Edits to a nanobody designed against an EthD domain-containing protein

Target, EthD domain-containing protein: MSHRTDRVRIVVLLKRKPTLSKEEFHKHWTETHGPLFSSLDVVKRNLLKYEQAHINDPVLQQIMQMIPGAPTADWDGMAIFEAESYAKVFEVFQSEEYSKVIIPDDEKFVDRANWQMLPFDLNTVVDK

Starting nanobody, numbered sequentially along the chain: QVQLVESGGGLVQAGGSLRLSCAASRSLKGLPIMGWYRQAPGKQRELVADILVLGVTNYADSVKGRFTIARDNAKNTAYLQMNSLKPEDTAVYYCNARALFTTEDELWGQGTQVTVSS

Modelled complex:
């Protein structure tokens, strides 16, 4: 088994704005931001997948109790982008559509000072 | 203070070519996108082309195949090669440098006139 070569993925690690509850962050991301993002022509053209990984806070709290002393996991979610190339993903972020429509919406619910991007290659070891 | 210095505009006959340059006076840390907008008489300013520091390009439909944008990151300079010019390309061309994930951080050049005679 080797890494996939037909597509790439980027994850953006997200924290909510300090002024929002976790519930408000997840609601806005699901009900407002997601549909808005998927409506962009550049997104429809360039992305094979866009997935929202919403941190399950009750389960996270249980895990943190099982592993005392570990650093606090302080992310609220991950946006997962899949495309044929990194260029295709960055074309979305570089677009005027993104700048005019998405950035103002991000500013309502995301703490952009703590935004992190991780490009990665997948190696599927177990596949059922 | 970072300034964008534009050059290369002028008068050219239809079918001709011009090359615009835009040099930043120092490093564009935090502003990874360079490009050109244009504004024709009686029209709103529109994107012509831009290029990310990583080389990803974007073009307006009206210029695809005729214009090519490139950058030299070591010189903090972008270039717009404009071929097969048409009278409708007549406009003031403004160099722009901007951030990727915010709308507040950007710089503009002074503008250079491009006039294409028929």
């Amino acid at each position: 088994m080797s890494h996939r070569t037909d597509r790439v993925r980027i994850v953006v690690l997200l924290k909510r704005k300090p002024t929002l509850s976790k519930e408000e962050f997840h609601k806005h991301w699901t009900e407002t931001h997601g549909p808005l993002f998927s409506s962009l022509d550049v997104v429809k053209r360039n992305l094979l997948k866009y997935e929202q990984a919403h941190i399950n806070d009750p389960v996270l709290q249980q895990i943190m109790q099982m592993i005392p002393g570990a650093p606090t996991a302080d992310w609220d979610g991950m946006a997962i982008f899949e495309a044929e190339s990194y260029a295709k993903v960055f074309e979305v972020f570089q677009s005027e559509e993104y700048s005019k429509v998405i950035i103002p919406d991000d500013e309502k619910f995301v703490d952009r000072a703590n935004w992190q991007m991780l490009p990665f290659d997948l190696n599927t070891v177990v596949d059922k | 203070q970072v300034q964008l210095v534009e050059s290369g505009g002028g008068l050219v006959q239809a079918g001709g070519s011009l090359r615009l340059s835009c040099a930043a006076s120092r490093s564009l840390k935090g502003l990874p996108i360079m490009g050109w907008y244009r504004q024709a008489p009686g029209k709103q300013r529109e994107l012509v082309a831009d290029i990310l520091v990583l080389g990803v390009t974007n073009y307006a439909d009206s210029v695809k195949g005729r214009f090519t944008i490139a950058r030299d990151n070591a010189k903090n300079t972008a270039y717009l090669q404009m071929n097969s010019l048409k009278p409708e390309d007549t406009a003031v061309y403004y160099c722009n440098a901007r951030a990727l994930f915010t709308t507040e951080d950007e710089l503009w050049g002074q503008g250079t006139q491009v006039t294409v005679s028929s």

All structures and effects on binding given here are computed predictions, not measurements.

(1) According to the structural model, the binder edits D50W and F101N greatly decrease binding relative to the starting design, which remains the running best. Originally, D50 in CDR2 hydrogen-bonds to target Q94, while F101 in CDR3 rests against target F93, Y98 and M117. The mutant cannot be placed reliably. Crowding at 50 and loss of a hydrophobic ring at 101 are both plausible causes.

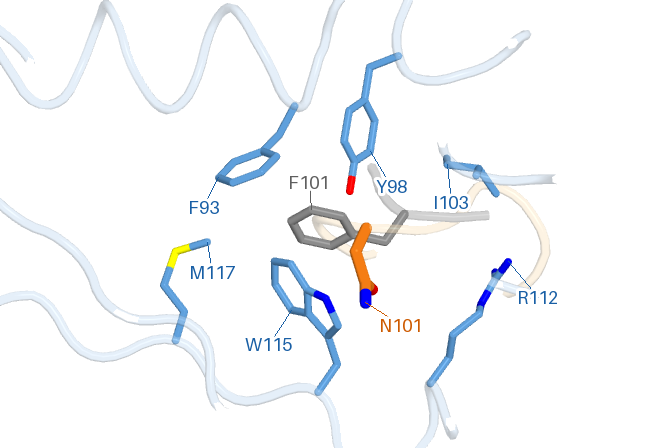
F101N near target F93, Y98, R112 and M117, with the old side chain gray, the new one orange and target residues blue. The close-ups each come from a single predicted structure, whose polar contacts are dashed; the text follows the consensus of the predictions, so the two can differ.

(2) For I33R with I51T, predicted binding moves downward, and the starting design is kept. Binder I33 in CDR1 lies against target Q94, which binder I51 only grazes. The mutant has no dependable bound arrangement. A long, charged arginine may fit poorly beside Q94, or the threonine may weaken the support of CDR2.

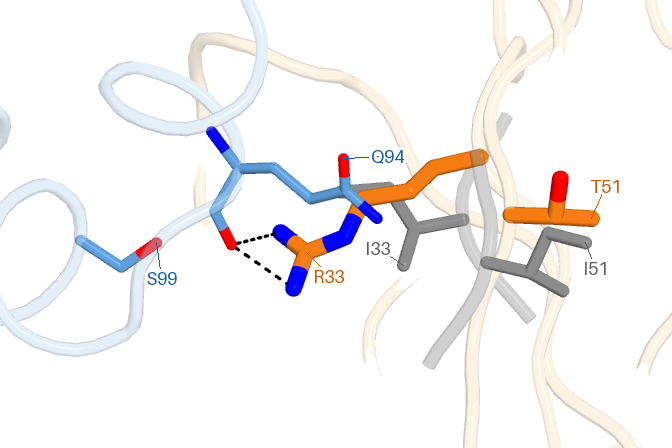
I33R and I51T with target Q94 and S99.

(3) Owing to L52Y and T103N, the complex is expected to weaken, and neither edit is retained. Binder L52 in CDR2 meets target F90, and binder T103 in CDR3 meets target I103. Where the replacements sit is uncertain. Both are larger and more polar than the originals, which could disturb the fit against these hydrophobic partners.

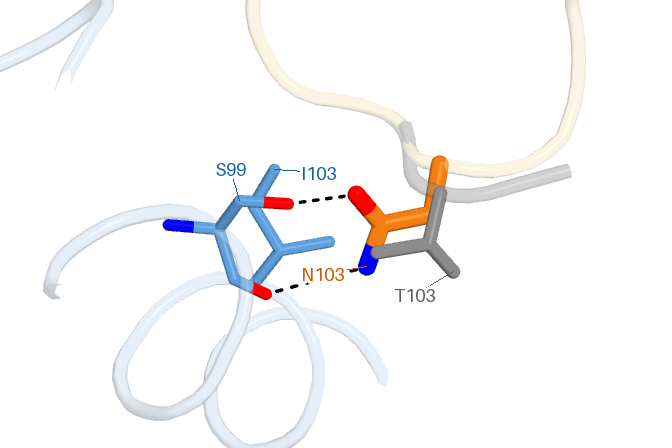
T103N with target S99 and I103.

(4) The model indicates that D50S with N58Y increases binding, making this mutant the running best. Binder S50 keeps a hydrogen bond to target Q94 without the charge or packing of aspartate. Also in CDR2, N58 scarcely reaches Q94, whereas Y58 lies against target Q94 and S95. This broader contact may explain the gain, although the edits are not separated. Elsewhere, binder R98 in CDR3 moves its hydrogen bond from the backbone of target Q94 to that of F93. Binder V56 loses contact with target E91, and binder F101 loses its backbone bond to target R112.

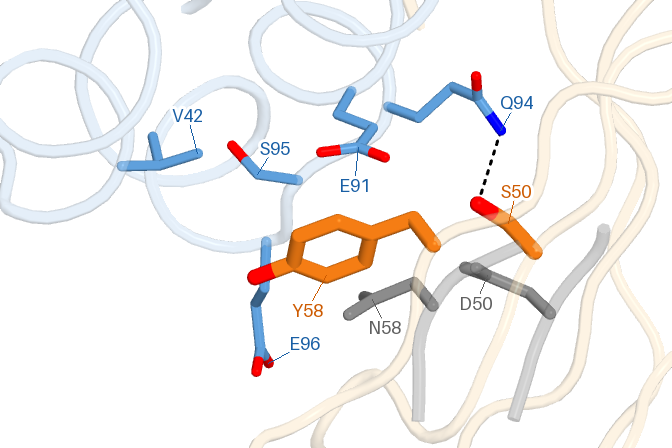
N58Y and D50S with target E91, Q94, S95 and E96.

(5) With Y58R and T102S, the direction of predicted binding is sharply downward, so the running best stands. The edits remove the binder ring that covers target Q94 and S95 and trim the CDR3 threonine that hydrogen-bonds to target R112. No trustworthy placement emerges. Since serine retains a hydroxyl, the exchange of ring for charge seems the likelier cause.

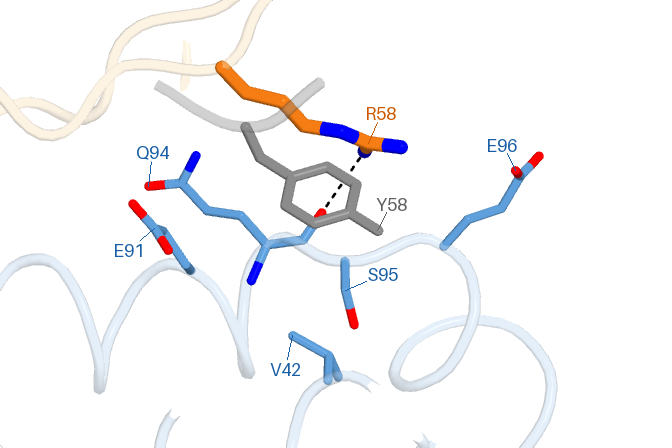
Y58R with target E91, Q94, S95 and E96.

(6) As a result of Y58S and R98P, the modelled complex weakens greatly, and the mutant is dropped. Its contacts are unresolved, but serine is probably too small to cover target Q94 and S95 as binder Y58 does. Proline cannot donate the hydrogen bond that binder R98 makes to the backbone of target F93, and it may also distort CDR3.

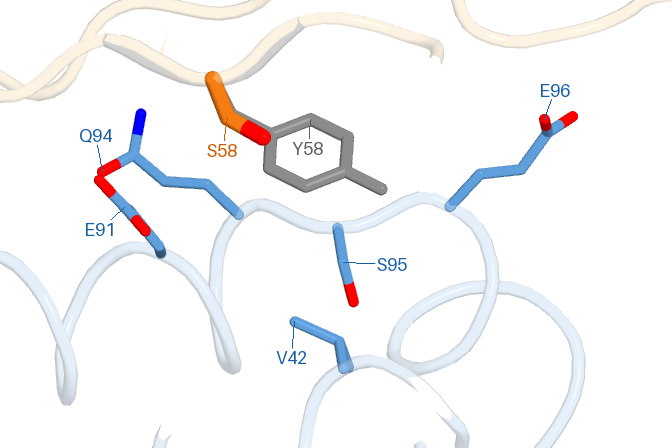
Y58S laid onto the earlier design's pose, with target Q94, S95 and E96.

(7) According to the model, V56I with F101V strongly decreases binding, and the running best is unchanged. Binder V56 in CDR2 touches target A87 and bonds to target Q94 through its backbone. Binder F101 nestles among target V12, F93, Y98, W115 and M117. The mutant's position is uncertain. V56I is conservative, so the more probable problem is a valine too small to fill the hydrophobic pocket.

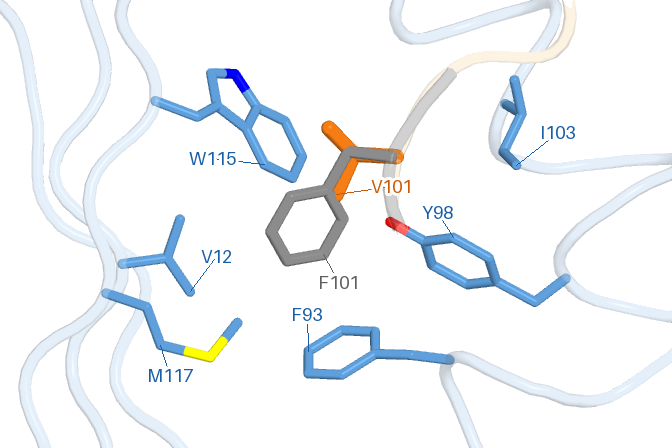
F101V with target V12, F93, Y98, W115 and M117.

(8) For S50N with E104H, predicted binding moves sharply upward, and this mutant becomes the running best. Binder S50 hydrogen-bonds to the side chain of target Q94, whereas N50 engages its backbone as well. An amide, with separate donor and acceptor groups, suits that role. Binder residue 104 in CDR3 only brushes target R112 before and after, which points to N50, though the removal of negative charge may contribute. Binder L100 loses contact with target F90.

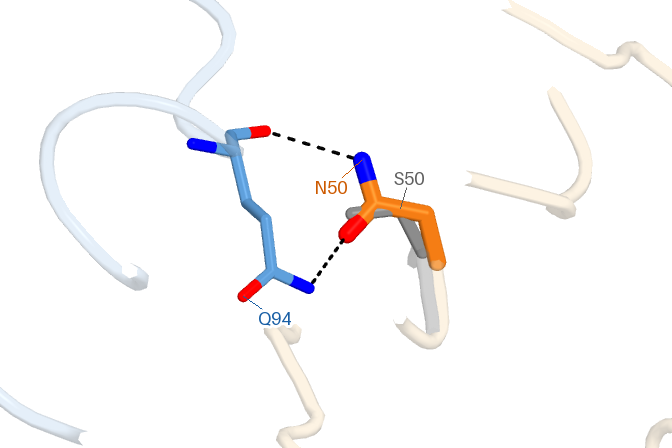
S50N with target Q94.

(9) Owing to L52D, Y58R and T103S, the predicted complex weakens markedly, and the edits are discarded. In the running best, binder L52 contacts target F90, binder Y58 spans target E91, Q94 and S95, and binder T103 meets target I103. The mutant has no reliable placement. Losing nonpolar or aromatic surface at all these positions may be responsible, and nearby acidic target residues evidently do not let arginine compensate.

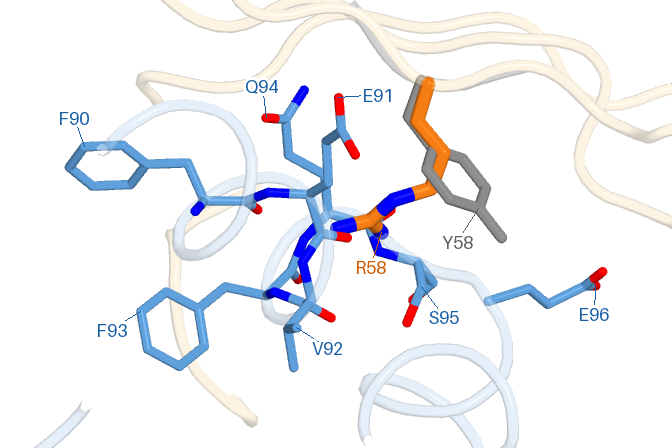
Y58R laid onto the earlier design's pose, with target F90, E91, Q94, S95 and E96.

(10) In the structural model, N50R, V56Y and R98S greatly decrease binding, leaving the running best in place. Binder R50 keeps the bond to the backbone of target Q94 but trades the side-chain bond for one to target S99. Binder Y56 retains its backbone bond to Q94 and packs against target Y86, A87 and F90, where valine meets A87 and Q94. Binder S98 loses the bond to target F93. The nanobody shifts, separating its I33 from target Q94 and its T102 from target R112. The new contacts apparently cannot offset those lost.

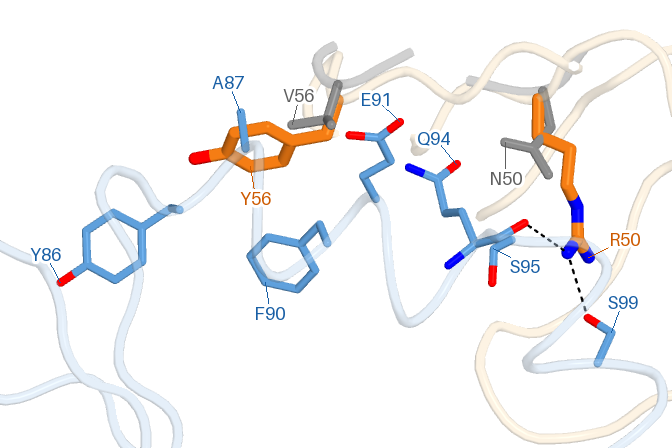
V56Y and N50R with target Y86, A87, F90, Q94 and S99.

(11) N50G with Y58I sends predicted binding steeply downward, and the running best is kept. The bound geometry is unresolved. Glycine has no side chain to reproduce the bonds from binder N50 to target Q94, and branched isoleucine lacks the flat face that binder Y58 presents to target E91, Q94 and S95. Either loss could account for the decline.

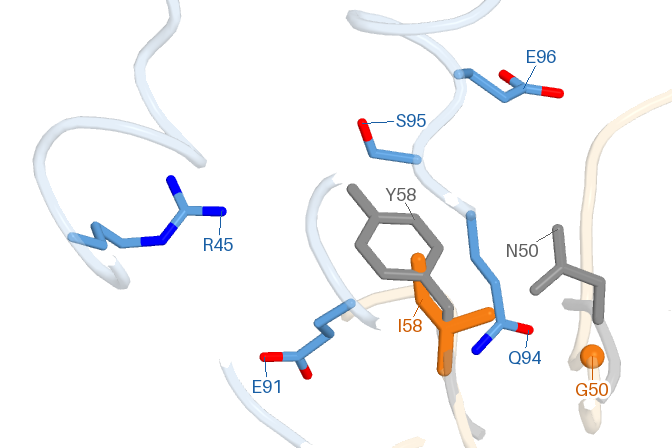
Y58I and N50G with target E91, Q94, S95 and E96.

(12) After L52N and Y58W, the complex is predicted to stay about as strong as before, and the running best is not replaced. Binder N52 gives up leucine's contact with target F90 but touches and hydrogen-bonds to target Q94. Binder W58 still covers target Q94 and S95, reaching E96 instead of E91. Another aromatic ring thus appears acceptable at 58, although the edits could have opposing effects that cancel.

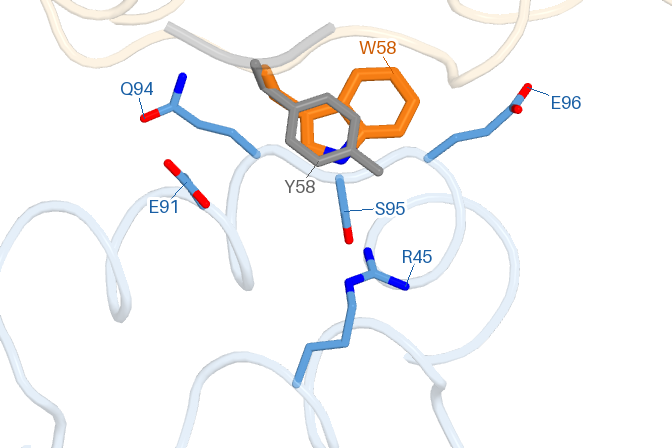
Y58W with target E91, Q94, S95 and E96.

(13) According to the model, L52A, R98F and T103I decrease binding substantially, and none is carried forward. Alanine shortens the binder side chain facing target F90, phenylalanine cannot make arginine's hydrogen bond to the backbone of target F93, and isoleucine adds bulk against target I103. Without a dependable structure for the mutant, these remain possible explanations only.

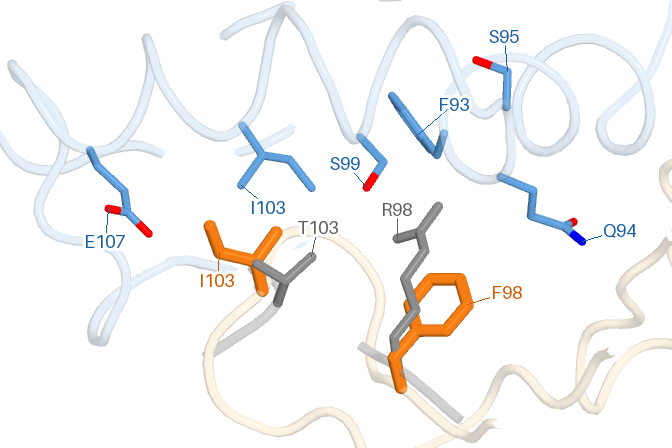
R98F and T103I with target F93, Q94, S99 and I103.

(14) With L54I, V56Q and A99G, the direction of predicted binding is upward, giving a new running best. In CDR2, L54 has no consistent partner, whereas I54 rests on target F90. Binder Q56 keeps valine's contact with target A87 and its backbone bond to target Q94, and adds hydrogen bonds to the A87 backbone and the Q94 side chain. Binder L52 now also touches Q94. These additions probably underlie the gain. Binder residue 99 has no stable target contact in either form, though glycine could affect CDR3 indirectly.

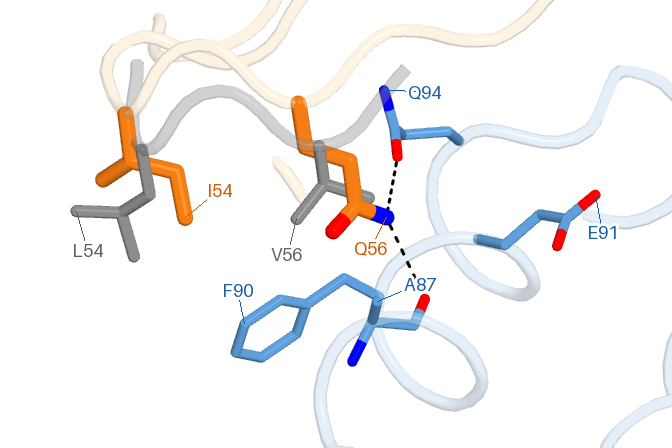
V56Q and L54I with target A87, F90, E91 and Q94.

(15) Owing to N50H and L52Y, the computed complex weakens greatly, and the mutant is set aside. In the running best, binder N50 bonds to the backbone and side chain of target Q94, while binder L52 sits against target F90 and Q94. The mutant cannot be positioned with confidence. The new rings may crowd Q94, and histidine may not reproduce the amide's bonding geometry.

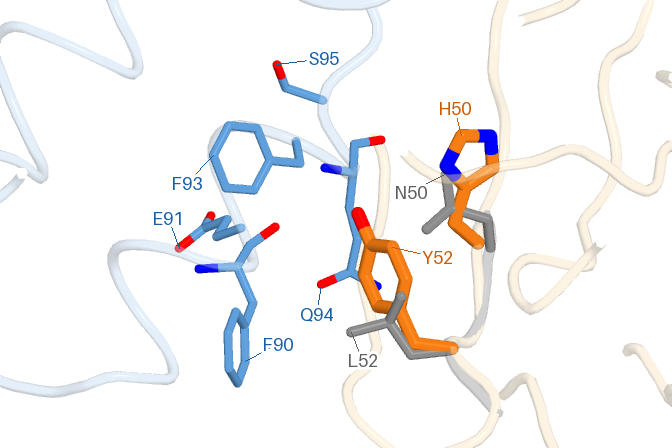
L52Y and N50H laid onto the earlier design's pose, with target F90, F93 and Q94.

The best design overall is mutant 14, which carries D50N, L54I, V56Q, N58Y, A99G and E104H relative to the start. Its interface is modelled with confidence, and its predicted binding is far better than that of the starting nanobody.

Final sequence: QVQLVESGGGLVQAGGSLRLSCAASRSLKGLPIMGWYRQAPGKQRELVANILVIGQTYYADSVKGRFTIARDNAKNTAYLQMNSLKPEDTAVYYCNARGLFTTHDELWGQGTQVTVSS

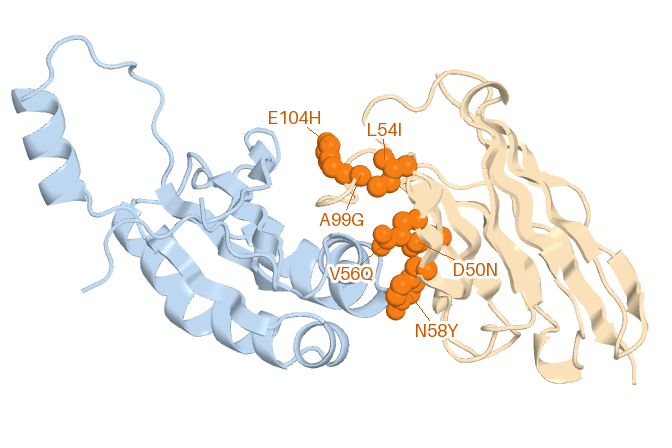
The final complex, with the target pale blue, the binder pale orange and side chains that differ from the start as orange spheres.

Against this target, the predictions favor a CDR2 that surrounds target Q94 with hydrogen bonds and close packing. Because every mutant combines edits, preferences at single positions are inferences. On the binder, they are a compact amide at 50, a glutamine at 56 that bridges target A87 and Q94, and an aromatic ring at 58 over target Q94 and S95. Medium aliphatic side chains at binder 52 and 54 suit target F90, although N52 is tolerated alongside W58. Framework L47, never edited, contacts target E96.

In CDR3, the predictions favor keeping F101 in the pocket formed by target F93, Y98, W115 and M117, and R98 bonded to the backbone of target F93. Binder T102 and T103 complete the interface against target R112 and I103. The binder edits to avoid, each seen only in mutants with weaker predicted binding, include glycine or bulky residues at 50, tyrosine, aspartate or alanine at 52, loss of the ring at 58 or 101, and replacement of R98 or T103.